# Mutating a nanobody against a Bacteroidota DUF6876 protein

The target was a DUF6876 domain-containing protein from Bacteroidota.

Target sequence: MRNANHYFGSHNGSENFYCHKPSLILYTDGVKELAEGCSAYWLIDLIISHQCHRDINLERFQVWDLKRVQDNVFTILATDGNHNEVTSQEIPFSDFPYDLATVWLVDGCLMLPSEY

Starting nanobody, numbered sequentially along the chain: QVQLVESGGGLVQAGGSLRLSCAASGSISSIIVMGWYRQAPGKQRELVAAIFVNGFTYYADSVKGRFTISRGNAKNTVYLQMNSLSVEDTAVYYCAADLRGGGFVRLKEEEFDYWGQGTQVTVSS

Computed backbone of the complex, before any changes:
């Protein structure tokens, strides 16, 4: 089981913060490197798109887990950090190279758990 | 143009608390991040805390858990609540702001164009 966070886990903080201009959602150096290294800006965009739903946007701490189910089929699960599901979605196709990835959204900033 | 005015500095005993305020005026809708820096005698100015327009906050490791940055309801005032102060926190504290621009924000002194005049915080043992 290959976890993307192990490969990008050297990020223990962030020197730069990148802004998704329409949403004003920020992301860290670690998230940027994961997105670029895995051709996974789609994951960033997916998480941001869910913030248009008020019940999701009101959760100040969100854990987004991407998990491979089989071959190129994935699921993504968002929880509130207390193991309560906020949303989930099947991803019928992705070429994401790892089996697992976790990104946190903390008060409007996407970060790797190691950067918290 | 943005003008920043700090207040709330003073003398406090170790273990005590102090709350700094920074009032912003001018083109405040353009501000993407406001922060607090501090400079102790003989040392370089260092970042203490920052608050982004979307509410995200960042803290230097040396102050995590003790200091809290927040924004007032009108969003023209930023506060720094400083608890459990020690003599190592003695410094001049500066408010700084950066406006919308570029594709990212770097929390470095040279990236902030607007600065207050500073307020002295002195922690006695």
């Amino acid at each position: 089981m290959r976890n993307a966070n192990h490969y990008f886990g050297s990020h223990n903080g962030s020197e730069n913060f990148y802004c998704h201009k329409p949403s004003l959602i920020l992301y860290t150096d670690g998230v940027k490197e994961l997105a670029e290294g895995c051709s996974a800006y789609w994951l960033i965009d997916l998480i941001i798109s869910h913030q248009c739903h008020r019940d999701i946007n009101l959760e100040r701490f969100q854990v987004w887990d991407l998990k491979r189910v089989q071959d190129n089929v994935f699921t993504i699960l968002a929880t509130d950090g207390n193991h309560n599901e906020v949303t989930s979605q099947e991803i019928p196709f992705s070429d994401f190279p790892y089996d697992l990835a976790t990104v946190w959204l903390v008060d409007g900033c996407l970060m790797l758990p190691s950067e918290y | 143009q943005v003008q920043l005015v700090e207040s709330g500095g003073g003398l406090v005993q170790a273990g005590g608390s102090l709350r700094l305020s920074c009032a912003a005026s001018g083109s405040i809708s353009s501000i993407i991040v406001m922060g607090w820096y501090r400079q102790a005698p003989g040392k370089q100015r260092e970042l203490v805390a920052a608050i982004f327009v979307n509410g995200f906050t960042y803290y230097a490791d040396s102050v995590k858990g003790r200091f809290t940055i927040s924004r007032g309801n009108a969003k023209n005032t930023v506060y720094l609540q400083m608890n459990s102060l020690s003599v190592e926190d003695t410094a001049v504290y500066y408010c700084a702001a950066d406006l919308r621009g570029g594709g990212f924000v770097r929390l470095k002194e040279e990236e902030f164009d607007y600065w207050g005049q500073g307020t002295q915080v002195t922690v006695s043992s």

All structures were computed, and each mutation's effect was judged from how the predicted interface scored, with nothing measured experimentally.

## Asn54Arg and Phe104Leu

In the nanobody's CDR2, Asn54 hydrogen-bonded to the backbone of target Leu24 and Gly108 and lay against Leu24 and Leu26. In CDR3, Phe104 rested on target Asn16 and Tyr18. The double mutant scored far above the starting design and became the template.

Arg54 hydrogen-bonded to target Asn57 and the Ser23 backbone, lying along Leu24, Ile25 and Gly108, while Leu104 kept phenylalanine's partners. Binder Phe56 left target Leu26 and gained a backbone hydrogen bond with Asp107. Arginine's reach plausibly helped, though the two mutations cannot be credited separately.

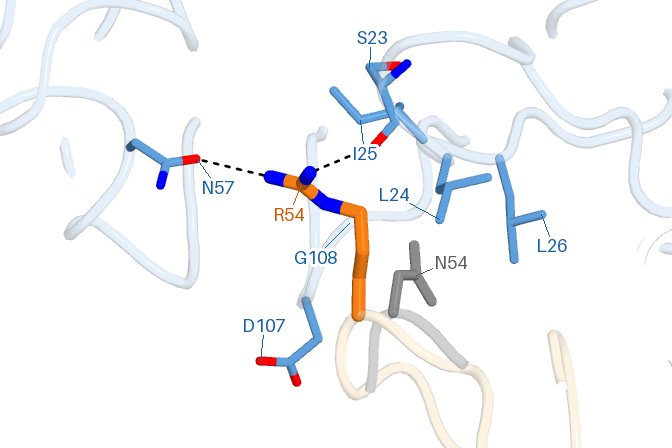
Asn54Arg, with the old side chain gray, the new one orange and target residues, including Ser23, Leu24 and Asn57, blue. These views use one predicted model apiece and draw its polar contacts as dashes; the text follows the consensus of the predictions, so the two can differ.

## Arg54Gly

Arg54, which linked the target's Ser23 loop to helical Asn57, was cut back to glycine. This mutant scored below the template. Gly54 only grazed target Asp107 and Gly108, suggesting that arginine's packing and hydrogen bonds had been contributing.

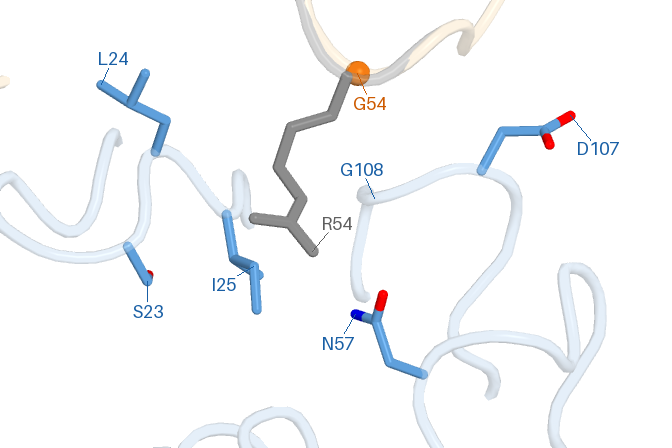
Arg54Gly amid target Ser23, Asn57, Asp107 and Gly108.

## Gly103Glu

Gly103 in CDR3 paired its backbone with that of target Cys19, a strand residue. Glutamate was predicted to stabilize the complex and was carried forward. It preserved the pairing and added a hydrogen bond to target Tyr27. That bond may have helped, but so might simply replacing a flexible glycine where the loop met the strand.

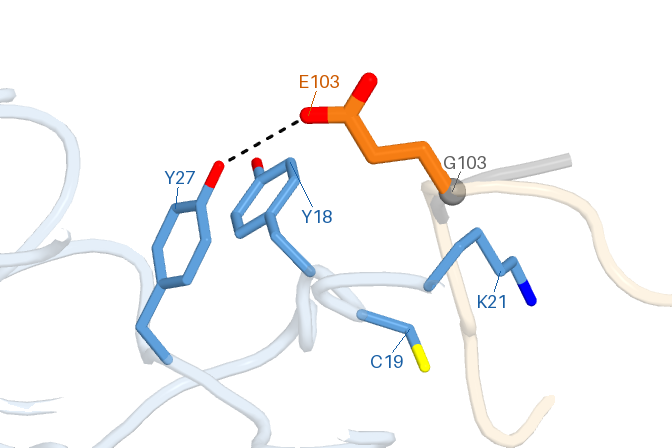
Gly103Glu beside target Tyr18, Cys19 and Tyr27.

## Arg54Tyr and Gly55Lys

Arg54 bonded to target Ser23 and Asn57, while its CDR2 neighbor Gly55 just brushed target Asp107. Replacing both put the mutant far below the template.

Tyr54 retained the packing and the Ser23 bond but lost Asn57, and Lys55 made no salt bridge with Asp107. The missing bond could have mattered, as could the loss of glycine's backbone freedom.

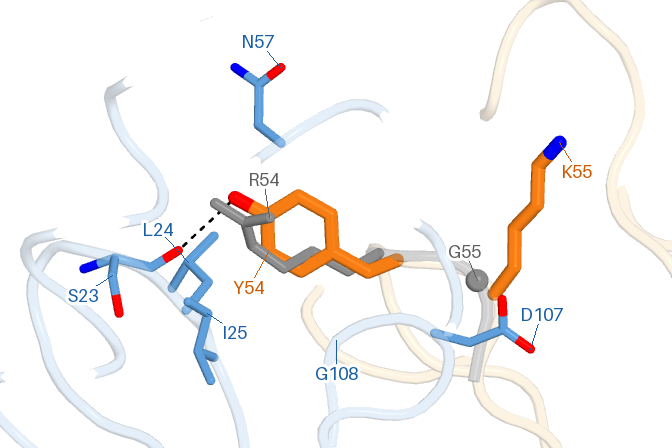
Arg54Tyr and Gly55Lys with target Ser23, Asn57 and Asp107.

## Gly55Val and Phe56Trp

Gly55 sat at the edge of target Asp107. Phe56 nestled among target Phe17, Asp107, Cys109 and Met111, its backbone bonded to Asp107. Enlarging both was predicted to destabilize the complex greatly.

Val55 now leaned on Asp107 and Trp56 added target Val106, but binder Tyr58 came off target Phe17. The extra bulk may have distorted a snug CDR2, with either mutation potentially responsible.

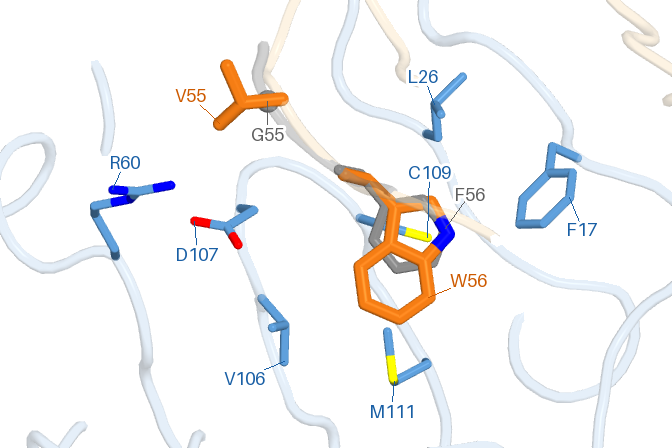
Gly55Val and Phe56Trp near target Phe17, Val106, Asp107 and Met111.

## Gly101Pro

Gly101 in CDR3 hydrogen-bonded through its backbone to target Lys21. The proline mutant scored level with the template, so glycine stayed. The bond survived, although binder Phe52 lost contact with target Phe17. The loop apparently accommodated a rigid ring without profiting from it.

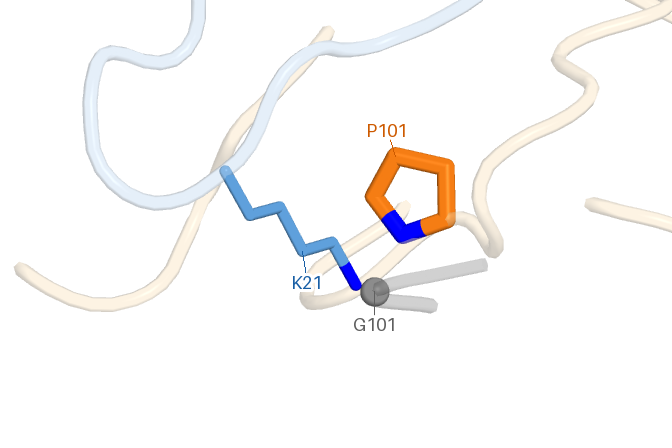
Gly101Pro next to target Lys21.

## Glu103Ile

Glu103 held target Cys19 through its backbone and Tyr27 through its side chain. Isoleucine left predicted stability about unchanged and was not adopted. It kept the backbone pairing and traded the Tyr27 bond for packing against target Tyr18. Either those contacts were comparable in value, or both residues mainly served to stiffen the backbone.

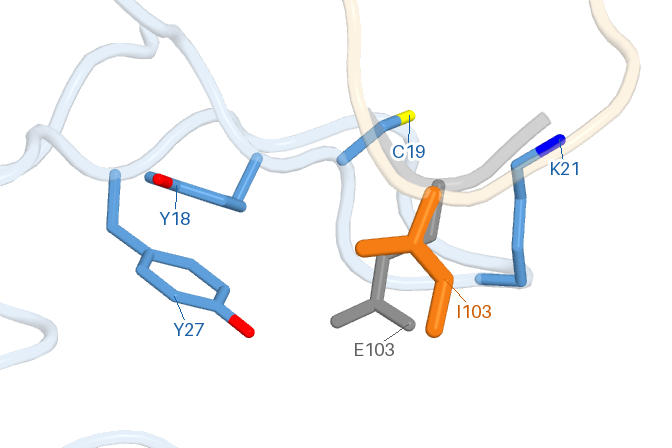
Glu103Ile with target Tyr18, Cys19 and Tyr27.

## Phe52Trp

Phe52 in CDR2 lay across the hydrophobic pair of target Phe17 and Leu26. With tryptophan there, the design scored below the template. Trp52 retained only Leu26, and the backbone bond to target Lys21 shifted from binder Gly101 to Arg100. The larger ring probably fitted this patch less well.

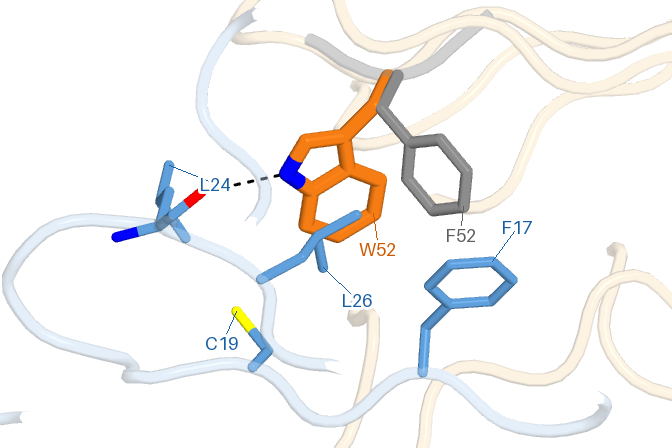
Phe52Trp near target Phe17, Leu24 and Leu26.

## Leu107Arg

Leu107 in CDR3 made glancing contact with target Phe17. Arginine was predicted to destabilize the complex. It found no stable partner on the target, so a nonpolar side chain seemed better suited to the rim of this aromatic patch.

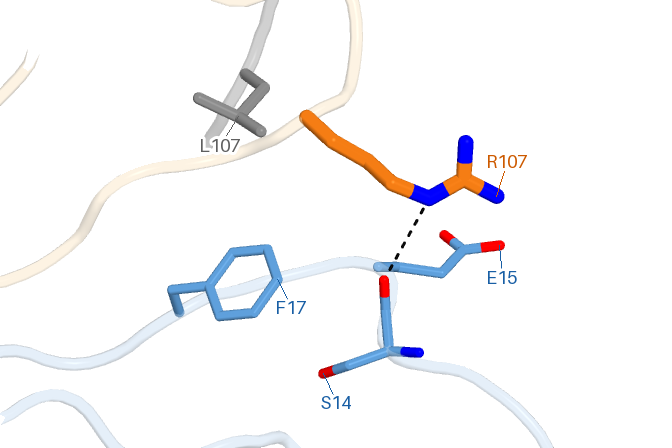
Leu107Arg with target Ser14, Glu15 and Phe17.

## Glu103Leu and Arg106Thr

Glu103 bonded to target Cys19 and Tyr27, while Arg106, further along CDR3, skimmed target Asn16. Together, the mutations scored below the template.

Leu103 kept only the backbone pairing, with neither glutamate's Tyr27 bond nor isoleucine's Tyr18 packing, and Thr106 remained marginal at Asn16. The cost could have come from either position.

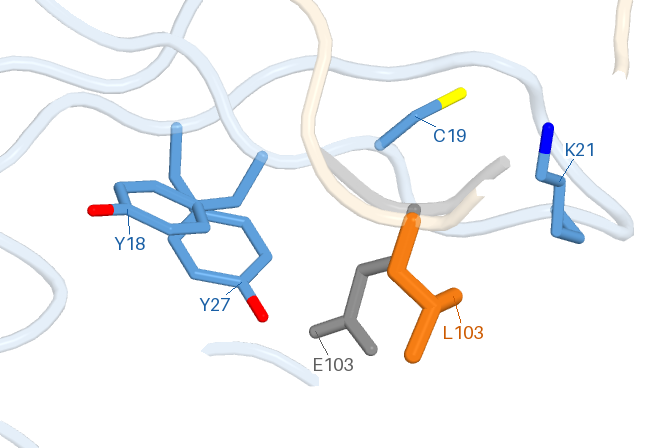
Glu103Leu alongside target Tyr18, Cys19 and Tyr27.

## Arg54Gly and Arg106Leu

Arg54 was engaged with target Ser23 through Ile25, Asn57 and Gly108, whereas Arg106 scarcely reached target Asn16. This pair of mutations was predicted to destabilize the complex severely.

Gly54 gave up arginine's bonds and packing, Leu106 settled against Asn16, and binder Tyr58 lost target Phe17. The drop exceeded that for Arg54Gly alone, hinting that Leu106 added a cost, although the earlier template had lacked Glu103.

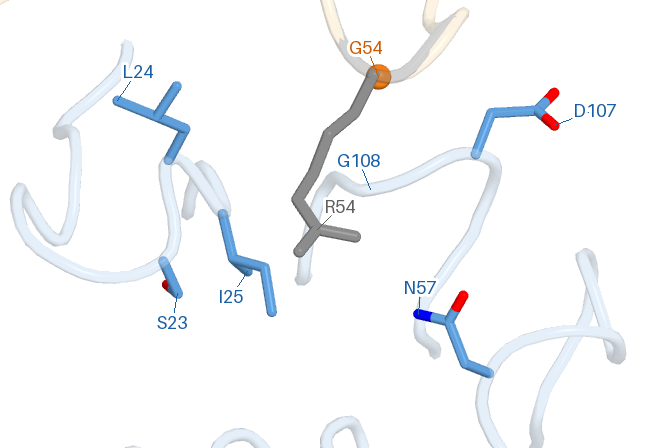
Arg54Gly with target Ser23, Leu24, Ile25 and Asn57.

## Phe56Gly

Glycine removed the Phe56 ring from its place among target Phe17, Asp107, Cys109 and Met111. The mutant fell far below the template. The backbone bond to Asp107 persisted, but the packing vanished, and binder Tyr58 also parted from Phe17. The ring thus appeared to be a hydrophobic anchor that helped position its neighbor.

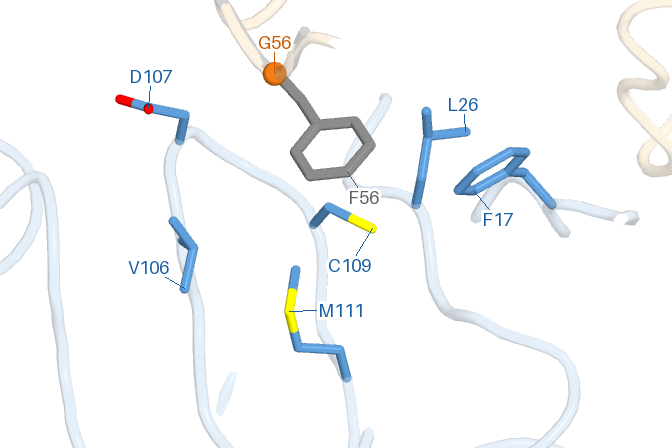
Phe56Gly among target Phe17, Asp107, Cys109 and Met111.

## Arg106His

Arg106, only lightly in touch with target Asn16, was next changed on its own. Histidine scored below the template. It made the same faint contact, so the contacts did not explain the loss.

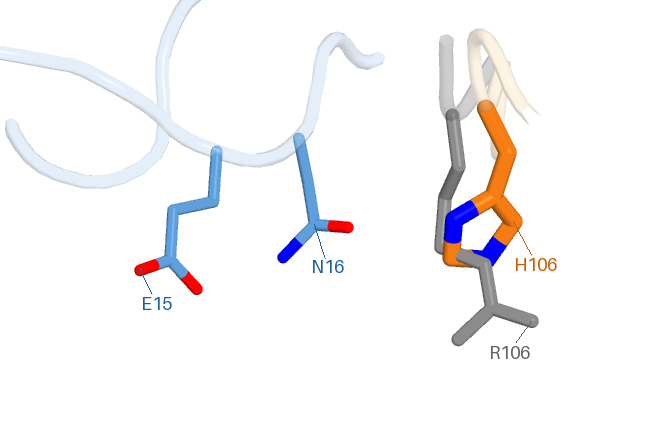
Arg106His beside target Glu15 and Asn16.

## Arg106Asp

Aspartate reversed the charge of Arg106 at the fringe of target Asn16. The prediction was a destabilized complex. Asp106 had no lasting target contact. Repulsion from nearby target Glu15 was conceivable, and a preference for positive charge would also fit histidine's result, but arginine had shown no salt bridge.

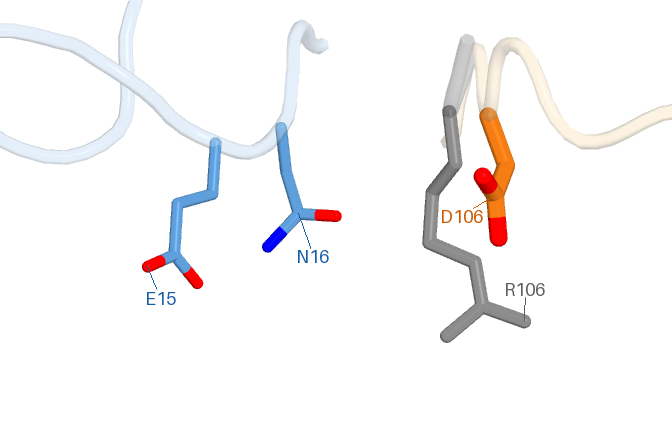
Arg106Asp near target Glu15 and Asn16.

## Gly102Trp

Gly102 in CDR3 lay just within reach of target Lys21. The tryptophan mutant ranked below the template. Its ring gained no real packing, and binder Gly101 lost its backbone bond to Lys21, perhaps because the bulk displaced the loop.

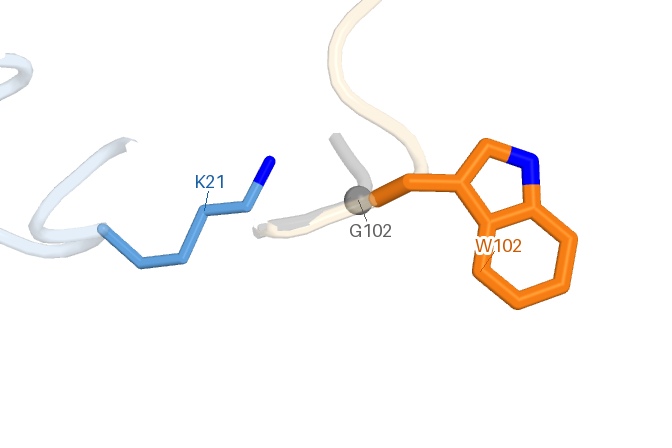
Gly102Trp next to target Lys21.

## Gly102Ser

The same glycine, at the margin of target Lys21, was changed to serine. This scored on a par with the template and was not kept. Ser102 merely brushed target Cys19, suggesting room for a small side chain but little for it to do.

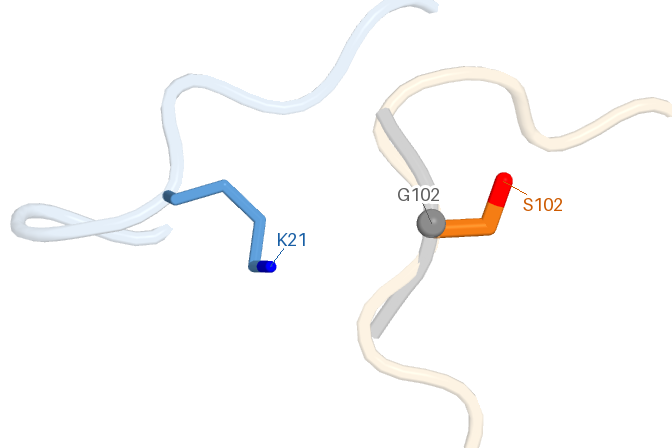
Gly102Ser beside target Lys21.

## Gly102Tyr

Tyrosine then replaced Gly102, with its slight contact to target Lys21. The mutation was predicted to destabilize the complex. Tyr102 only grazed target Cys19 and Lys21. Taken with tryptophan and serine, this pointed to a size limit in the loop.

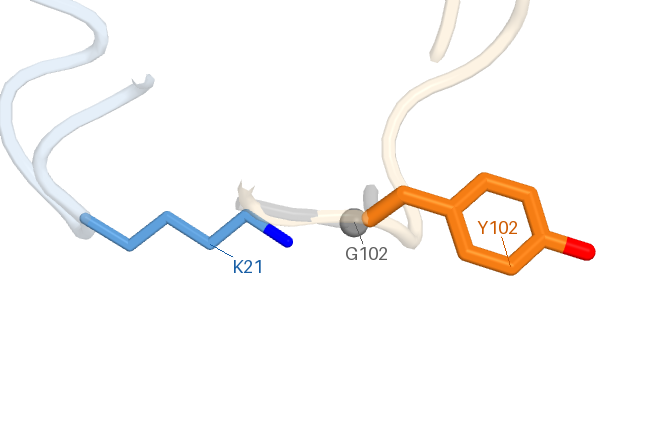
Gly102Tyr with target Lys21.

## Arg100Ile

Arg100 in CDR3 had only a tenuous contact with target Lys21. Isoleucine scored above the template and was retained. Ile100 packed against target Leu24, probably extending the hydrophobic interface, and removing a positive charge near the lysine may also have helped.

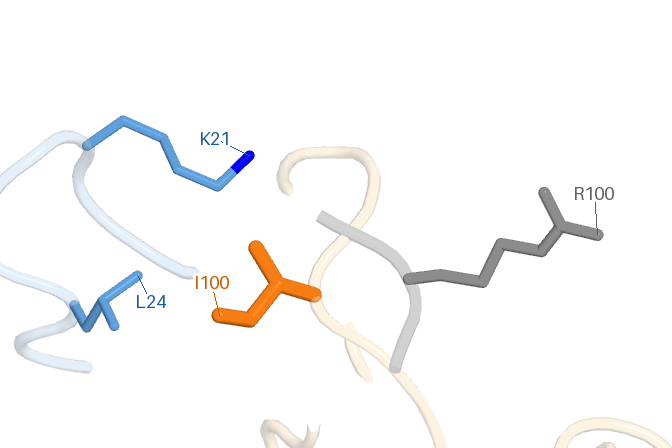
Arg100Ile near target Lys21 and Leu24.

## Asn54Arg, Arg100Ile, Gly103Glu and Phe104Leu together

The best design carried these four mutations and scored far above the starting nanobody, with a confidently predicted interface.

Final sequence: QVQLVESGGGLVQAGGSLRLSCAASGSISSIIVMGWYRQAPGKQRELVAAIFVRGFTYYADSVKGRFTISRGNAKNTVYLQMNSLSVEDTAVYYCAADLIGGELVRLKEEEFDYWGQGTQVTVSS

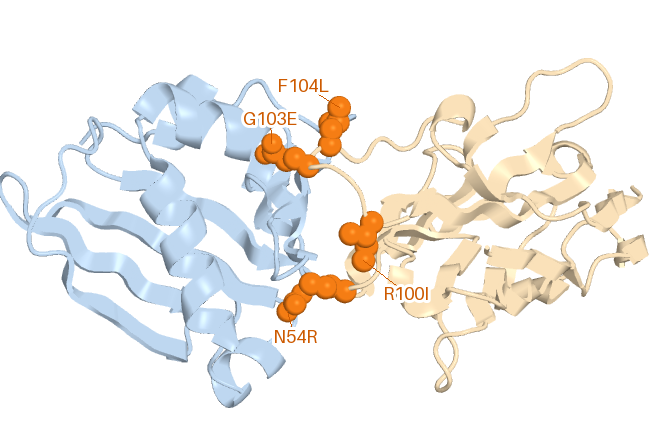
The whole final complex, with the target pale blue, the binder pale orange and the side chains changed from the start as orange spheres.

The predictions favored hydrophobic cover for the target's strands. In the final model, binder Phe52, Phe56, Tyr58 and Leu107 gathered around target Phe17, while binder Ile32, Val53, Arg54 and Ile100 surrounded target Leu24. Phenylalanine was the preferred residue at binder positions 52 and 56, with Phe56 the clearest anchor, and aliphatic side chains did better than arginine at 100 and 107. Position 54 suited arginine, which could pack along its length and still hydrogen-bond to target Ser23 and Asn57.

CDR3 also relied on its backbone, with Gly101, Glu103 and Val105 bonding to target Lys21, Cys19 and Phe17, respectively. Here the models favored glutamate or isoleucine at binder position 103, a small residue at 102 and arginine at 106, and they accommodated leucine at 104.

The binder changes to avoid, on these predictions, were glycine at 54 or 56, tryptophan at 52, large aromatics at 102 and replacement of Arg106. Substituting Gly55 also looked risky, though it was only tried alongside other mutations.